Nanobody edits against a Vibrio HemN C-terminal domain

The target is a HemN C-terminal domain-containing protein from Vibrio, and the sequence here may be just one domain of it.

Target sequence: MQSNLCLQLHSSLHMDSLTLLRYLTLQPMGICHFAEIQSSITDYLSHPIDKVLNTLQSSDCIHLKENRIALTDFGLDFVEMNNYT

The binder is a nanobody, with variable loops CDR1, CDR2 and CDR3.

Starting design: QVQLQESGGGLVQTGGSLRLSCKASGRTSGIRMMAWSRQAPGKQREFVASILIESGSKYYSGSVKGRFTVSRDNAKETVYLQMNDLKPEDSAVYYCAAIVRESIGGGTKRTKYWGRGTQVTVSS

The predicted pose of the binder on its target:
Amino acid sequence: MQSNLCLQLHSSLHMDSLTLLRYLTLQPMGICHFAEIQSSITDYLSHPIDKVLNTLQSSDCIHLKENRIALTDFGLDFVEMNNYT
Amino acid sequence: QVQLQESGGGLVQTGGSLRLSCKASGRTSGIRMMAWSRQAPGKQREFVASILIESGSKYYSGSVKGRFTVSRDNAKETVYLQMNDLKPEDSAVYYCAAIVRESIGGGTKRTKYWGRGTQVTVSS
């Protein structure tokens, strides 16, 4: 996607949260190192990754421990709720 | 095995308020999350707000944060959406949804149920 012209539409914090959670659903056990997720998805987010992570942690969708990010059952519920297929 | 019935929609002026209700019935014991979504003509359905059943934790989309409040009556299996400071862009069919978790062998199955929706129309 062209970064300057094609990104005139901002992703909401809700959409950024789903992007991060969906990425975690693809990881073994729903767990990922912070460095890996930062390098993999930051370019697809409109908000700073720290803000997205804090939002998800405060809503119990992830656990943050040391350098790891882990998807919770509540995070899986949230992803399923927002799957409109 | 879960049925959801929305009510409380209608016509309201800009700046007005409405309260939507969603009653869950059937096999409700496995419900873990209830949520509101909405769909305006020509647009995709979008998330509005959710509430976790056990903890009561709430989550709002940015477009409604500060104006809408989701809440739950534990005794009635009913969730509410209080909509304040309504704007024409809030006009949509509002749908209730629920996530049910079931244990299956060594894993968990999640099933989503939708209501039929209730129309909200905000006039200028």

The site is largely helical. The target's Asp73 to Asn82 stretch mixes acidic side chains (Asp73, Asp77, Glu80) with hydrophobic ones (Phe74, Leu76, Phe78, Met81), and leads into a loop bearing Asn83 and Tyr84. Target Leu13, His14, Ser17 and the region from Thr55 to Asp60 complete the site.

All structures and changes in binding here are computed, not measured. Numbering is sequential along each chain and follows no antibody scheme. Every edit is to the binder, and each variant is made from and compared with the template, the best design so far.

Problem. Relative to the starting template, is the Met33 to Leu variant, in CDR1, predicted to be a tighter or a looser binder?

Solution. Tighter, by prediction. Both side chains rest against target Asp77, Phe78 and Met81. Leucine is branched and less flexible, so it may fill this mostly hydrophobic spot with less loss of freedom. Leu33 enters the template.

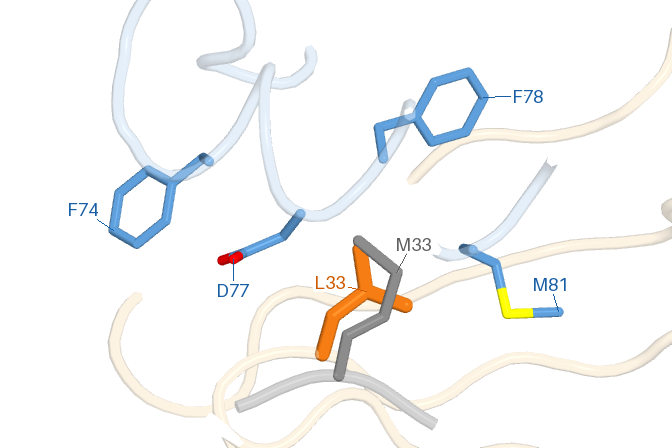
Met33 to Leu beside target Phe74, Asp77, Phe78 and Met81, with the old side chain gray, the new one orange and target residues blue. Each close-up shows one of several predicted models, with close polar atoms joined by dashes; a bond that most other predictions lack is treated as absent in the text.

Problem. Compare the Arg101 to Glu variant, in CDR3, with the template: which is expected to bind more tightly?

Solution. The template, by a wide predicted margin. Arg101 forms salt bridges with target Asp73 and Asp77, whereas the variant has no reliable pose. A negative charge facing those aspartates probably replaces attraction with repulsion.

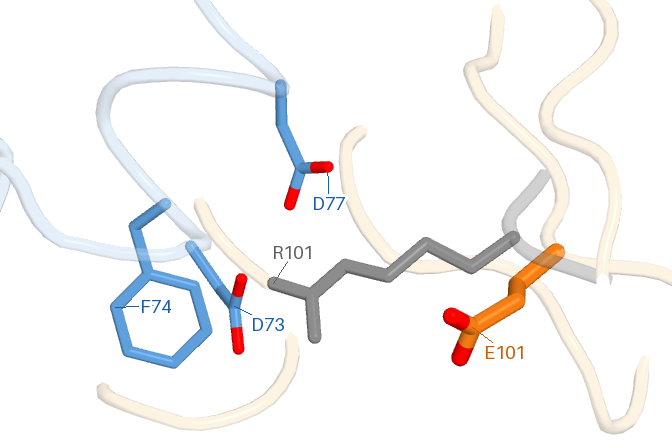
Arg101 to Glu, laid onto the template's pose, near target Asp73, Phe74 and Asp77.

Problem. Are Leu52 to Ser and Glu54 to Asp, both in CDR2, together a favourable change for predicted binding?

Solution. Yes, the prediction is strongly favourable. Ser52 keeps leucine's contact with target Phe74, and position 54 has no lasting contact in either form. Elsewhere, binder Leu33 now reaches Phe74, and binder Tyr59 hydrogen bonds to the target's Leu13 backbone and lies against its Ser17, while binder Arg101 loses its salt bridge to Asp73. A smaller residue at 52 may let the binder settle closer, but neither edit is tested alone. Both are carried forward.

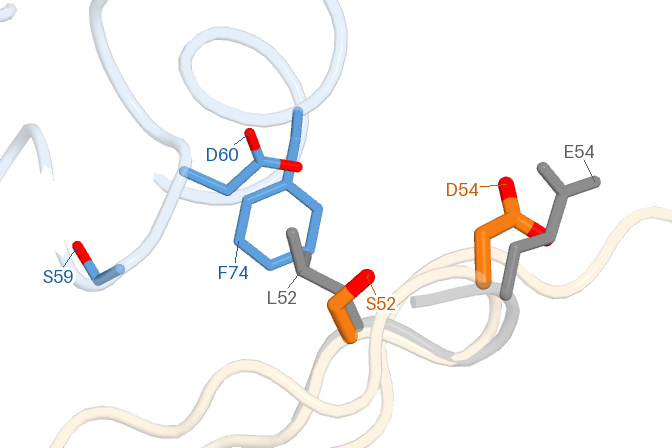
Leu52 to Ser and Glu54 to Asp, with target Ser59, Asp60 and Phe74.

Problem. Should the Ile104 to Val variant, in CDR3, be expected to bind better or worse than the template?

Solution. Neither; predicted binding is about the same. Neither side chain stays in touch with the target, so trimming one carbon presumably matters little. The template keeps Ile104.

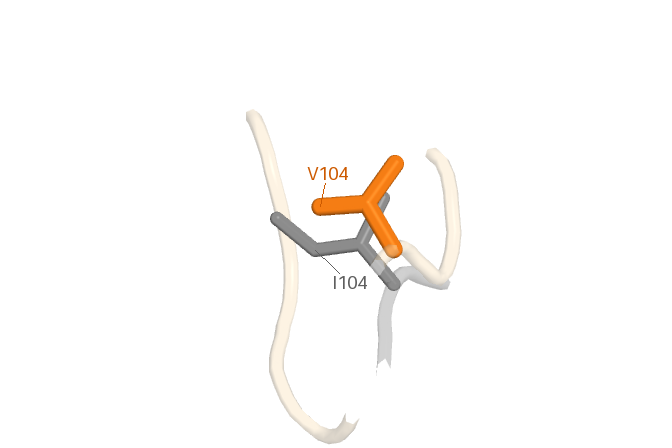
Ile104 to Val, with no target residue near enough to draw.

Problem. Relative to the template, is the Leu33 to Met variant, in CDR1, modelled as tighter or looser?

Solution. Much looser in the model. Methionine meets the same target residues, Phe74, Asp77, Phe78 and Met81. Binder Arg101 regains its salt bridge to target Asp73, but it and binder Arg110 stop packing against Asp77. As in the first variant, leucine's shape seems to suit this pocket better, and it stays.

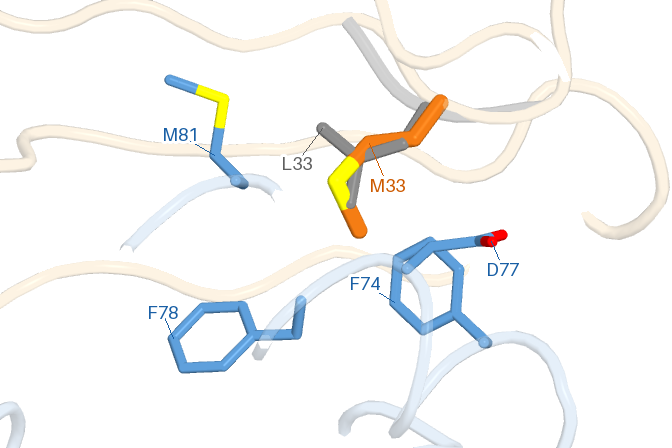
Leu33 to Met among target Phe74, Asp77, Phe78 and Met81.

Problem. Compare the template with a variant carrying Tyr59 to Phe in CDR2 and Lys112 to Arg in CDR3: which has the tighter predicted binding?

Solution. The template is predicted to bind far more tightly. Phe59 keeps tyrosine's packing against target His14, Ser17, Thr55, Ser59 and Phe78, but without a hydroxyl it loses the hydrogen bonds to Ser17 and the Leu13 backbone. Arg112 preserves lysine's hydrogen bonds to the backbone of target Glu80, Met81 and Asn83. The missing hydroxyl is a plausible cause, though the paired edits cannot be separated.

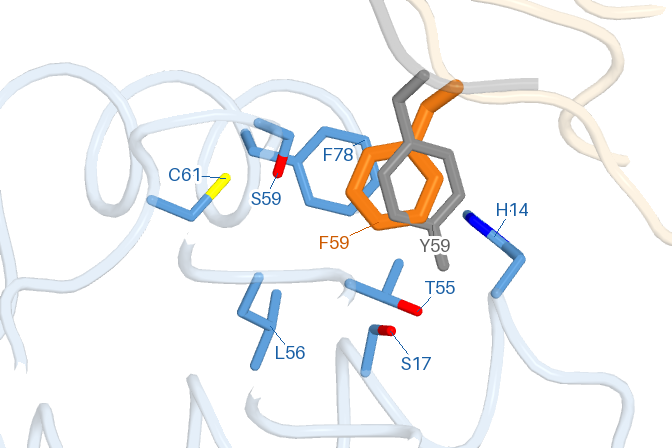
Tyr59 to Phe, with target residues including His14, Ser17, Thr55, Ser59 and Phe78.

Problem. Is Glu102 to Thr, in CDR3, predicted to be a favourable change?

Solution. It is predicted to be neutral. Neither residue makes a persistent target contact, which may be why removing the charge changes little, even though neighbouring Arg101 stops packing against target Asp77. Glu102 remains.

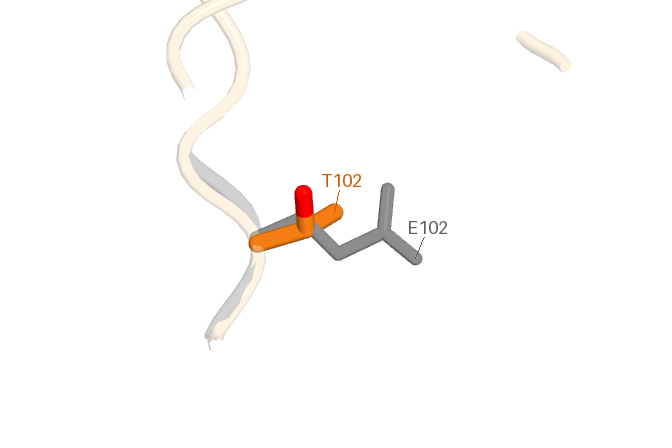
Glu102 to Thr, with no target residue within drawing range.

Problem. Is the Arg101 to Asn variant, in CDR3, computed to bind better or worse than the template?

Solution. Worse; computed binding drops sharply. Short, neutral asparagine loses the salt bridge to target Asp77 and holds no lasting contact. Binder Arg32 picks up salt bridges to Asp73 and Asp77, but binder Tyr59 loses its bond to the target's Leu13 backbone. Together with the glutamate result, this suggests that position 101 needs reach and positive charge.

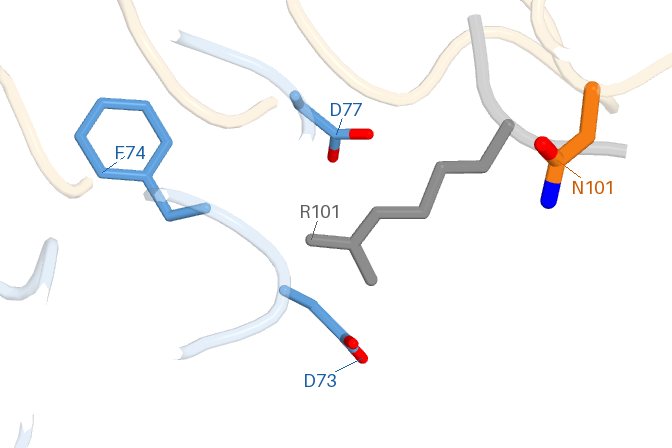
Arg101 to Asn beside target Asp73, Phe74 and Asp77.

Problem. Relative to the template, is a variant with Ser50 to His in CDR2 and Ile99 to Leu in CDR3 predicted to be tighter or looser?

Solution. Far looser, by prediction. Ser50 only grazes target Phe78, while His50 presses on Phe78 and Met81, and binder Leu33 and Phe47 lose their own contacts with Phe78. Leu99 keeps isoleucine's contacts with target Asp77 and Glu80 but loses Met81. Histidine may crowd out its neighbours, though either edit could be responsible.

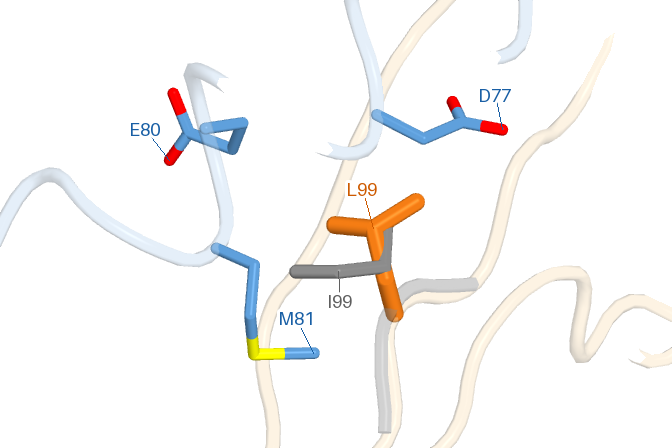
Ile99 to Leu, with target Asp77, Glu80 and Met81.

Problem. Compare the Ser55 to Val variant, in CDR2, with the template: which is modelled as the tighter binder?

Solution. The template, and the modelled gap is large. Both residues merely brush target Asp60. Binder Tyr59 loses contact with target Ser59, and binder Arg101 no longer packs against target Asp77, but these small shifts do not explain so large a drop.

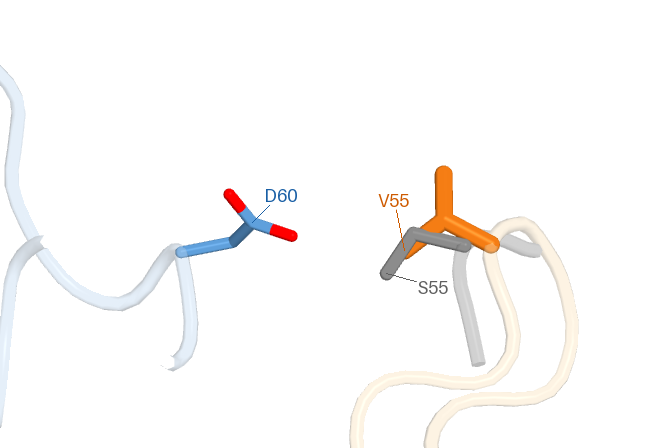
Ser55 to Val near target Asp60.

Problem. Are Arg32 to Lys in CDR1 and Ala97 to Tyr in CDR3 together expected to favour binding?

Solution. No, they are predicted to be very unfavourable. In the template, Arg32 skims target Phe74 and Asp77, and Ala97 sits against target Met81. The variant cannot be placed with confidence. A tyrosine ring may not fit where a methyl group does, but that edit is not isolated.

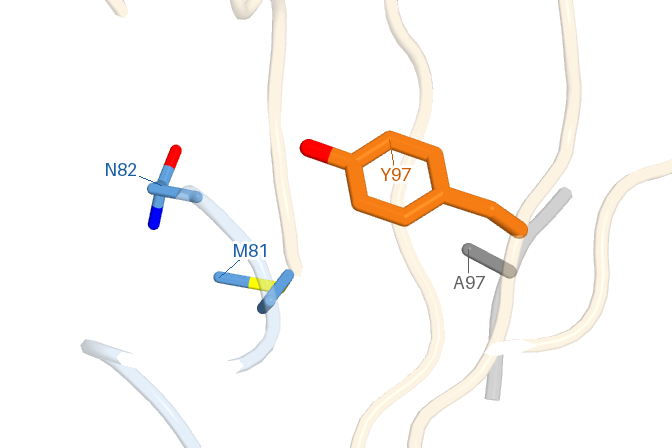
Ala97 to Tyr beside target Met81 and Asn82.

Problem. With Ser57 to Arg in CDR2 and Arg101 to Tyr in CDR3, is predicted binding better or worse than the template's?

Solution. Much worse in the prediction. Binder Ser57 normally touches target Ser59, and Arg101 pairs with target Asp77, but no dependable pose emerges for the variant. Losing the charge at 101 fits the earlier results there, and added bulk at 57 may contribute.

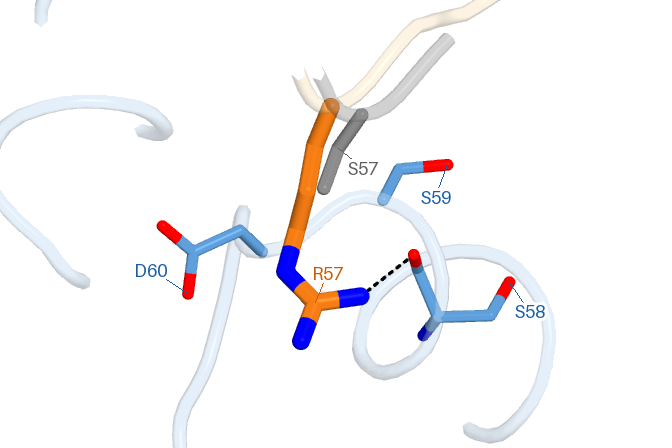
Ser57 to Arg, with target Ser58, Ser59 and Asp60.

Problem. Relative to the template, is the Arg110 to Tyr variant, in CDR3, computed to be tighter or looser?

Solution. Looser, as computed. Arg110 forms salt bridges with target Asp73 and Asp77, hydrogen bonds to the Asp73 backbone and lies along Leu76, Asp77 and Glu80. Tyrosine manages only a hydrogen bond to Asp77 and packing against Glu80. Binder Arg32 gains a salt bridge to Asp77, apparently too little to replace a cation so well placed in the acidic patch.

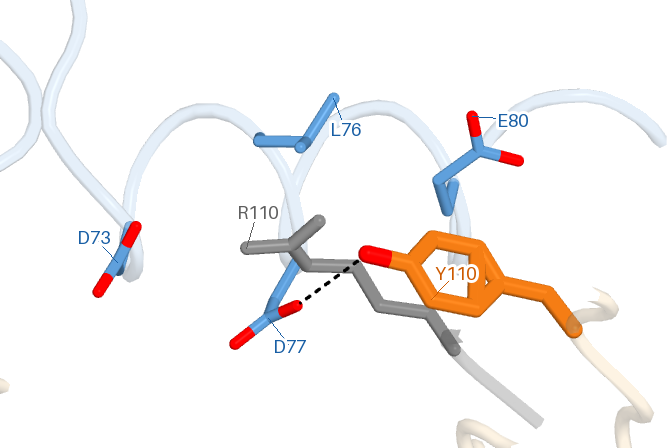
Arg110 to Tyr beside target Asp73, Leu76, Asp77 and Glu80.

Problem. Compare the template with a variant carrying Tyr59 to Leu in CDR2 and Ile99 to Arg in CDR3: which is expected to bind more tightly?

Solution. The template is expected to, by far. The variant docks differently. Position 59 gives up its hydrogen bonds to target Leu13 and Ser17 and moves against Phe74, Asp77, Phe78 and Met81. Position 99 leaves target Met81, touches Asp73 and Leu76, and forms salt bridges with Asp77 and Glu80. The new ion pairs seem a poor trade for the original fit, though each edit's share is unknown.

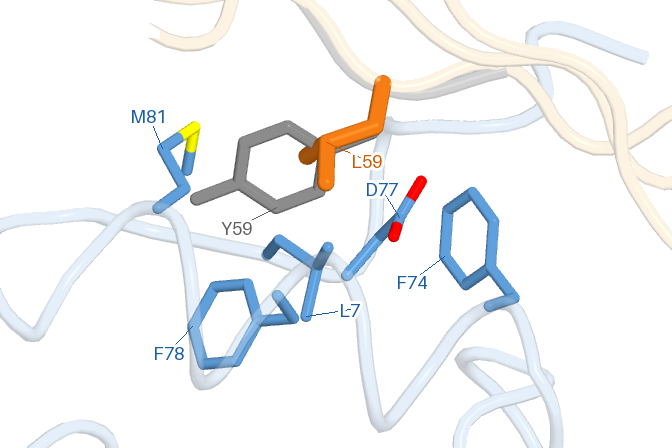
Tyr59 to Leu, with the old binder laid onto the new pose, near target Leu7, Phe74, Asp77, Phe78 and Met81.

Problem. Is Lys112 to Met, in CDR3, a favourable change for modelled binding?

Solution. No, it is strongly unfavourable in the model. Lysine hydrogen bonds to the backbone of target Glu80, Met81 and Asn83, where a helix ends and exposed carbonyls typically welcome a positive donor. Methionine packs against Met81 and Tyr84 but cannot make those bonds, which probably accounts for the loss.

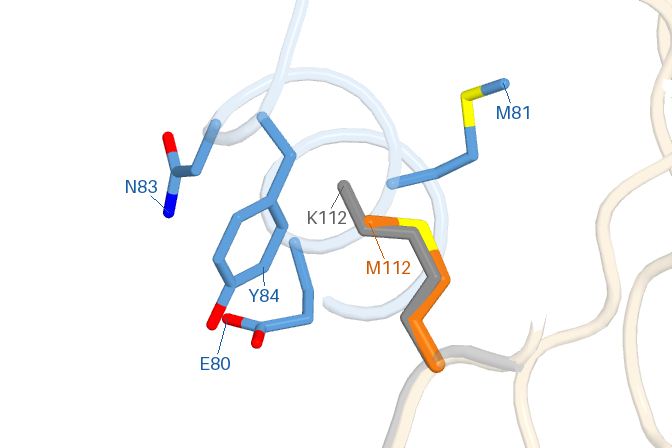
Lys112 to Met, with target Glu80, Met81, Asn83 and Tyr84.

Problem. Is a variant with Ser52 to Tyr in CDR2 and Lys112 to His in CDR3 predicted to bind better or worse than the template?

Solution. Worse; predicted binding falls steeply. No trustworthy pose is found, so Ser52's contact with target Phe74 and Lys112's backbone bonds have no counterparts to inspect. Tyrosine may be too large at 52, and histidine too short and weakly charged at 112; either could be enough.

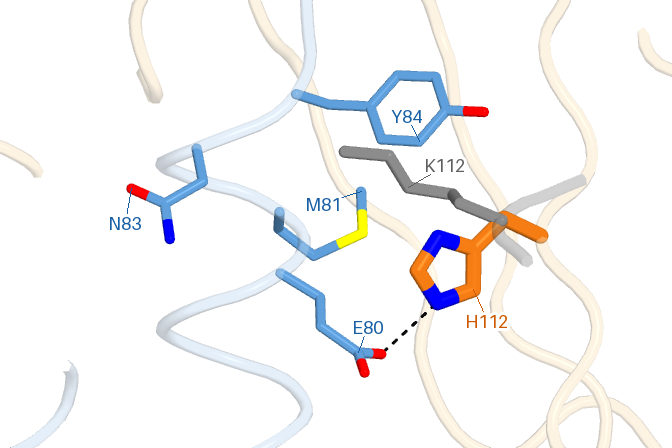
Lys112 to His beside target Glu80, Met81, Asn83 and Tyr84.

Problem. Relative to the template, is the variant with Ser50 to Phe and Ser52 to Ile, both in CDR2, modelled as tighter or looser?

Solution. Far looser in the model. The template's serines lie by target Phe78 and Phe74 respectively, and with the larger residues the binder's placement becomes uncertain. Hydrophobic side chains often suit aromatic partners, but there may be no room here for both.

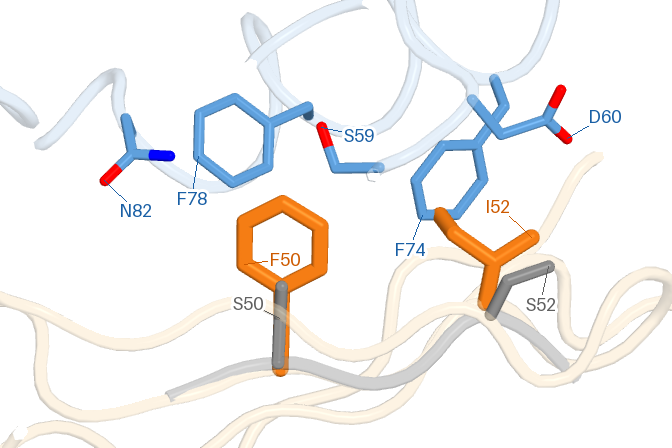
Ser50 to Phe and Ser52 to Ile, laid onto the template's pose, with target residues including Phe74 and Phe78.

Problem. Compare the Arg110 to His variant, in CDR3, with the template: which is computed to bind more tightly?

Solution. The template, by a large computed margin. Like tyrosine, histidine hydrogen bonds to target Asp77 and touches Glu80, but loses arginine's salt bridges and its hold on Asp73 and Leu76. This again points to a need for a long cation. The contacts do not clearly explain why histidine fares worse than tyrosine.

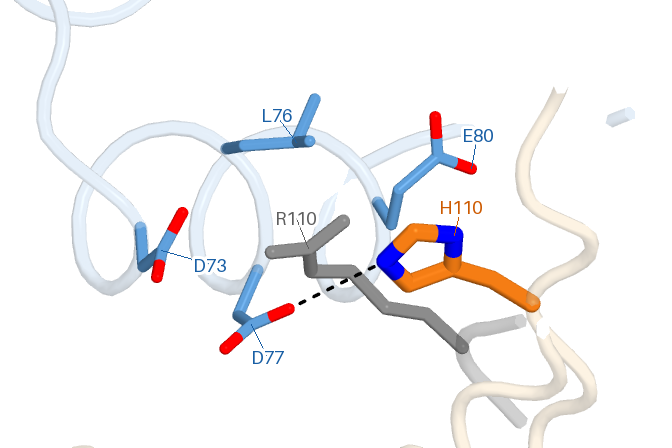
Arg110 to His beside target Asp73, Leu76, Asp77 and Glu80.

Problem. Are Leu33 to Met in CDR1 and Ser55 to Thr in CDR2 together predicted to be favourable?

Solution. No, the prediction is unfavourable. Met33 keeps leucine's target partners, and Thr55, like serine, scarcely meets target Asp60. Binder Arg101 regains its salt bridge to target Asp73, while binder Arg110 stops packing against Asp77. The loss is milder than with Met33 alone, so threonine may offset part of it, though the contacts do not show how.

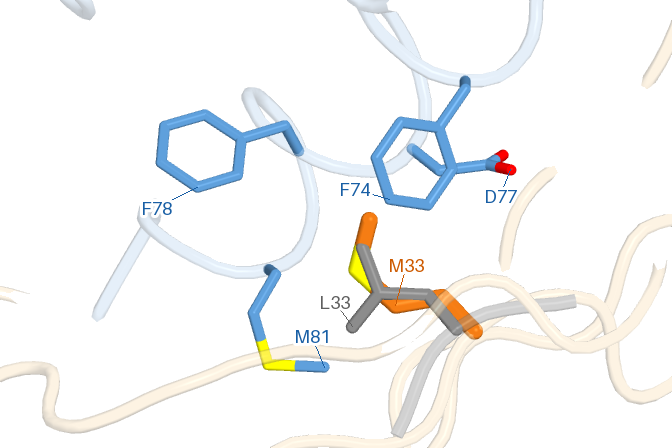
Leu33 to Met, with target Phe74, Asp77, Phe78 and Met81.

The best design overall carries Met33 to Leu, Leu52 to Ser and Glu54 to Asp. It is predicted to bind far better than the start, with a confidently modelled interface.

Final design: QVQLQESGGGLVQTGGSLRLSCKASGRTSGIRLMAWSRQAPGKQREFVASISIDSGSKYYSGSVKGRFTVSRDNAKETVYLQMNDLKPEDSAVYYCAAIVRESIGGGTKRTKYWGRGTQVTVSS

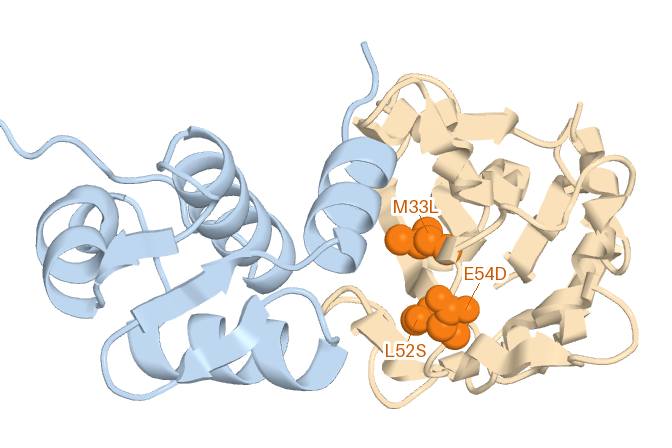
The whole final complex, with the target pale blue, the binder pale orange and the side chains that differ from the start as orange spheres.

For this target, the predictions favour a close-fitting hydrophobic centre bordered by positive charges. Binder Leu33, preferred over methionine, covers target Phe74, Phe78 and Met81, supported by binder Phe47, Ala97, Ile99 and Trp114. Arginines at 101 and 110 serve the acidic patch at target Asp73 and Asp77, and Lys112 donates hydrogen bonds to the backbone around the end of that helix. Binder Tyr59 supplies a ring for packing and a hydroxyl near target Leu13 and Ser17, although it is only ever changed alongside another edit.

The predictions argue against neutral or acidic replacements at 101, uncharged rings at 110, methionine at 112 and valine at 55. They also suggest keeping binder positions 50, 52, 57 and 97 small, on the weaker evidence of paired edits. The edits tried at 102 and 104, which lack lasting target contact, offer no predicted gain.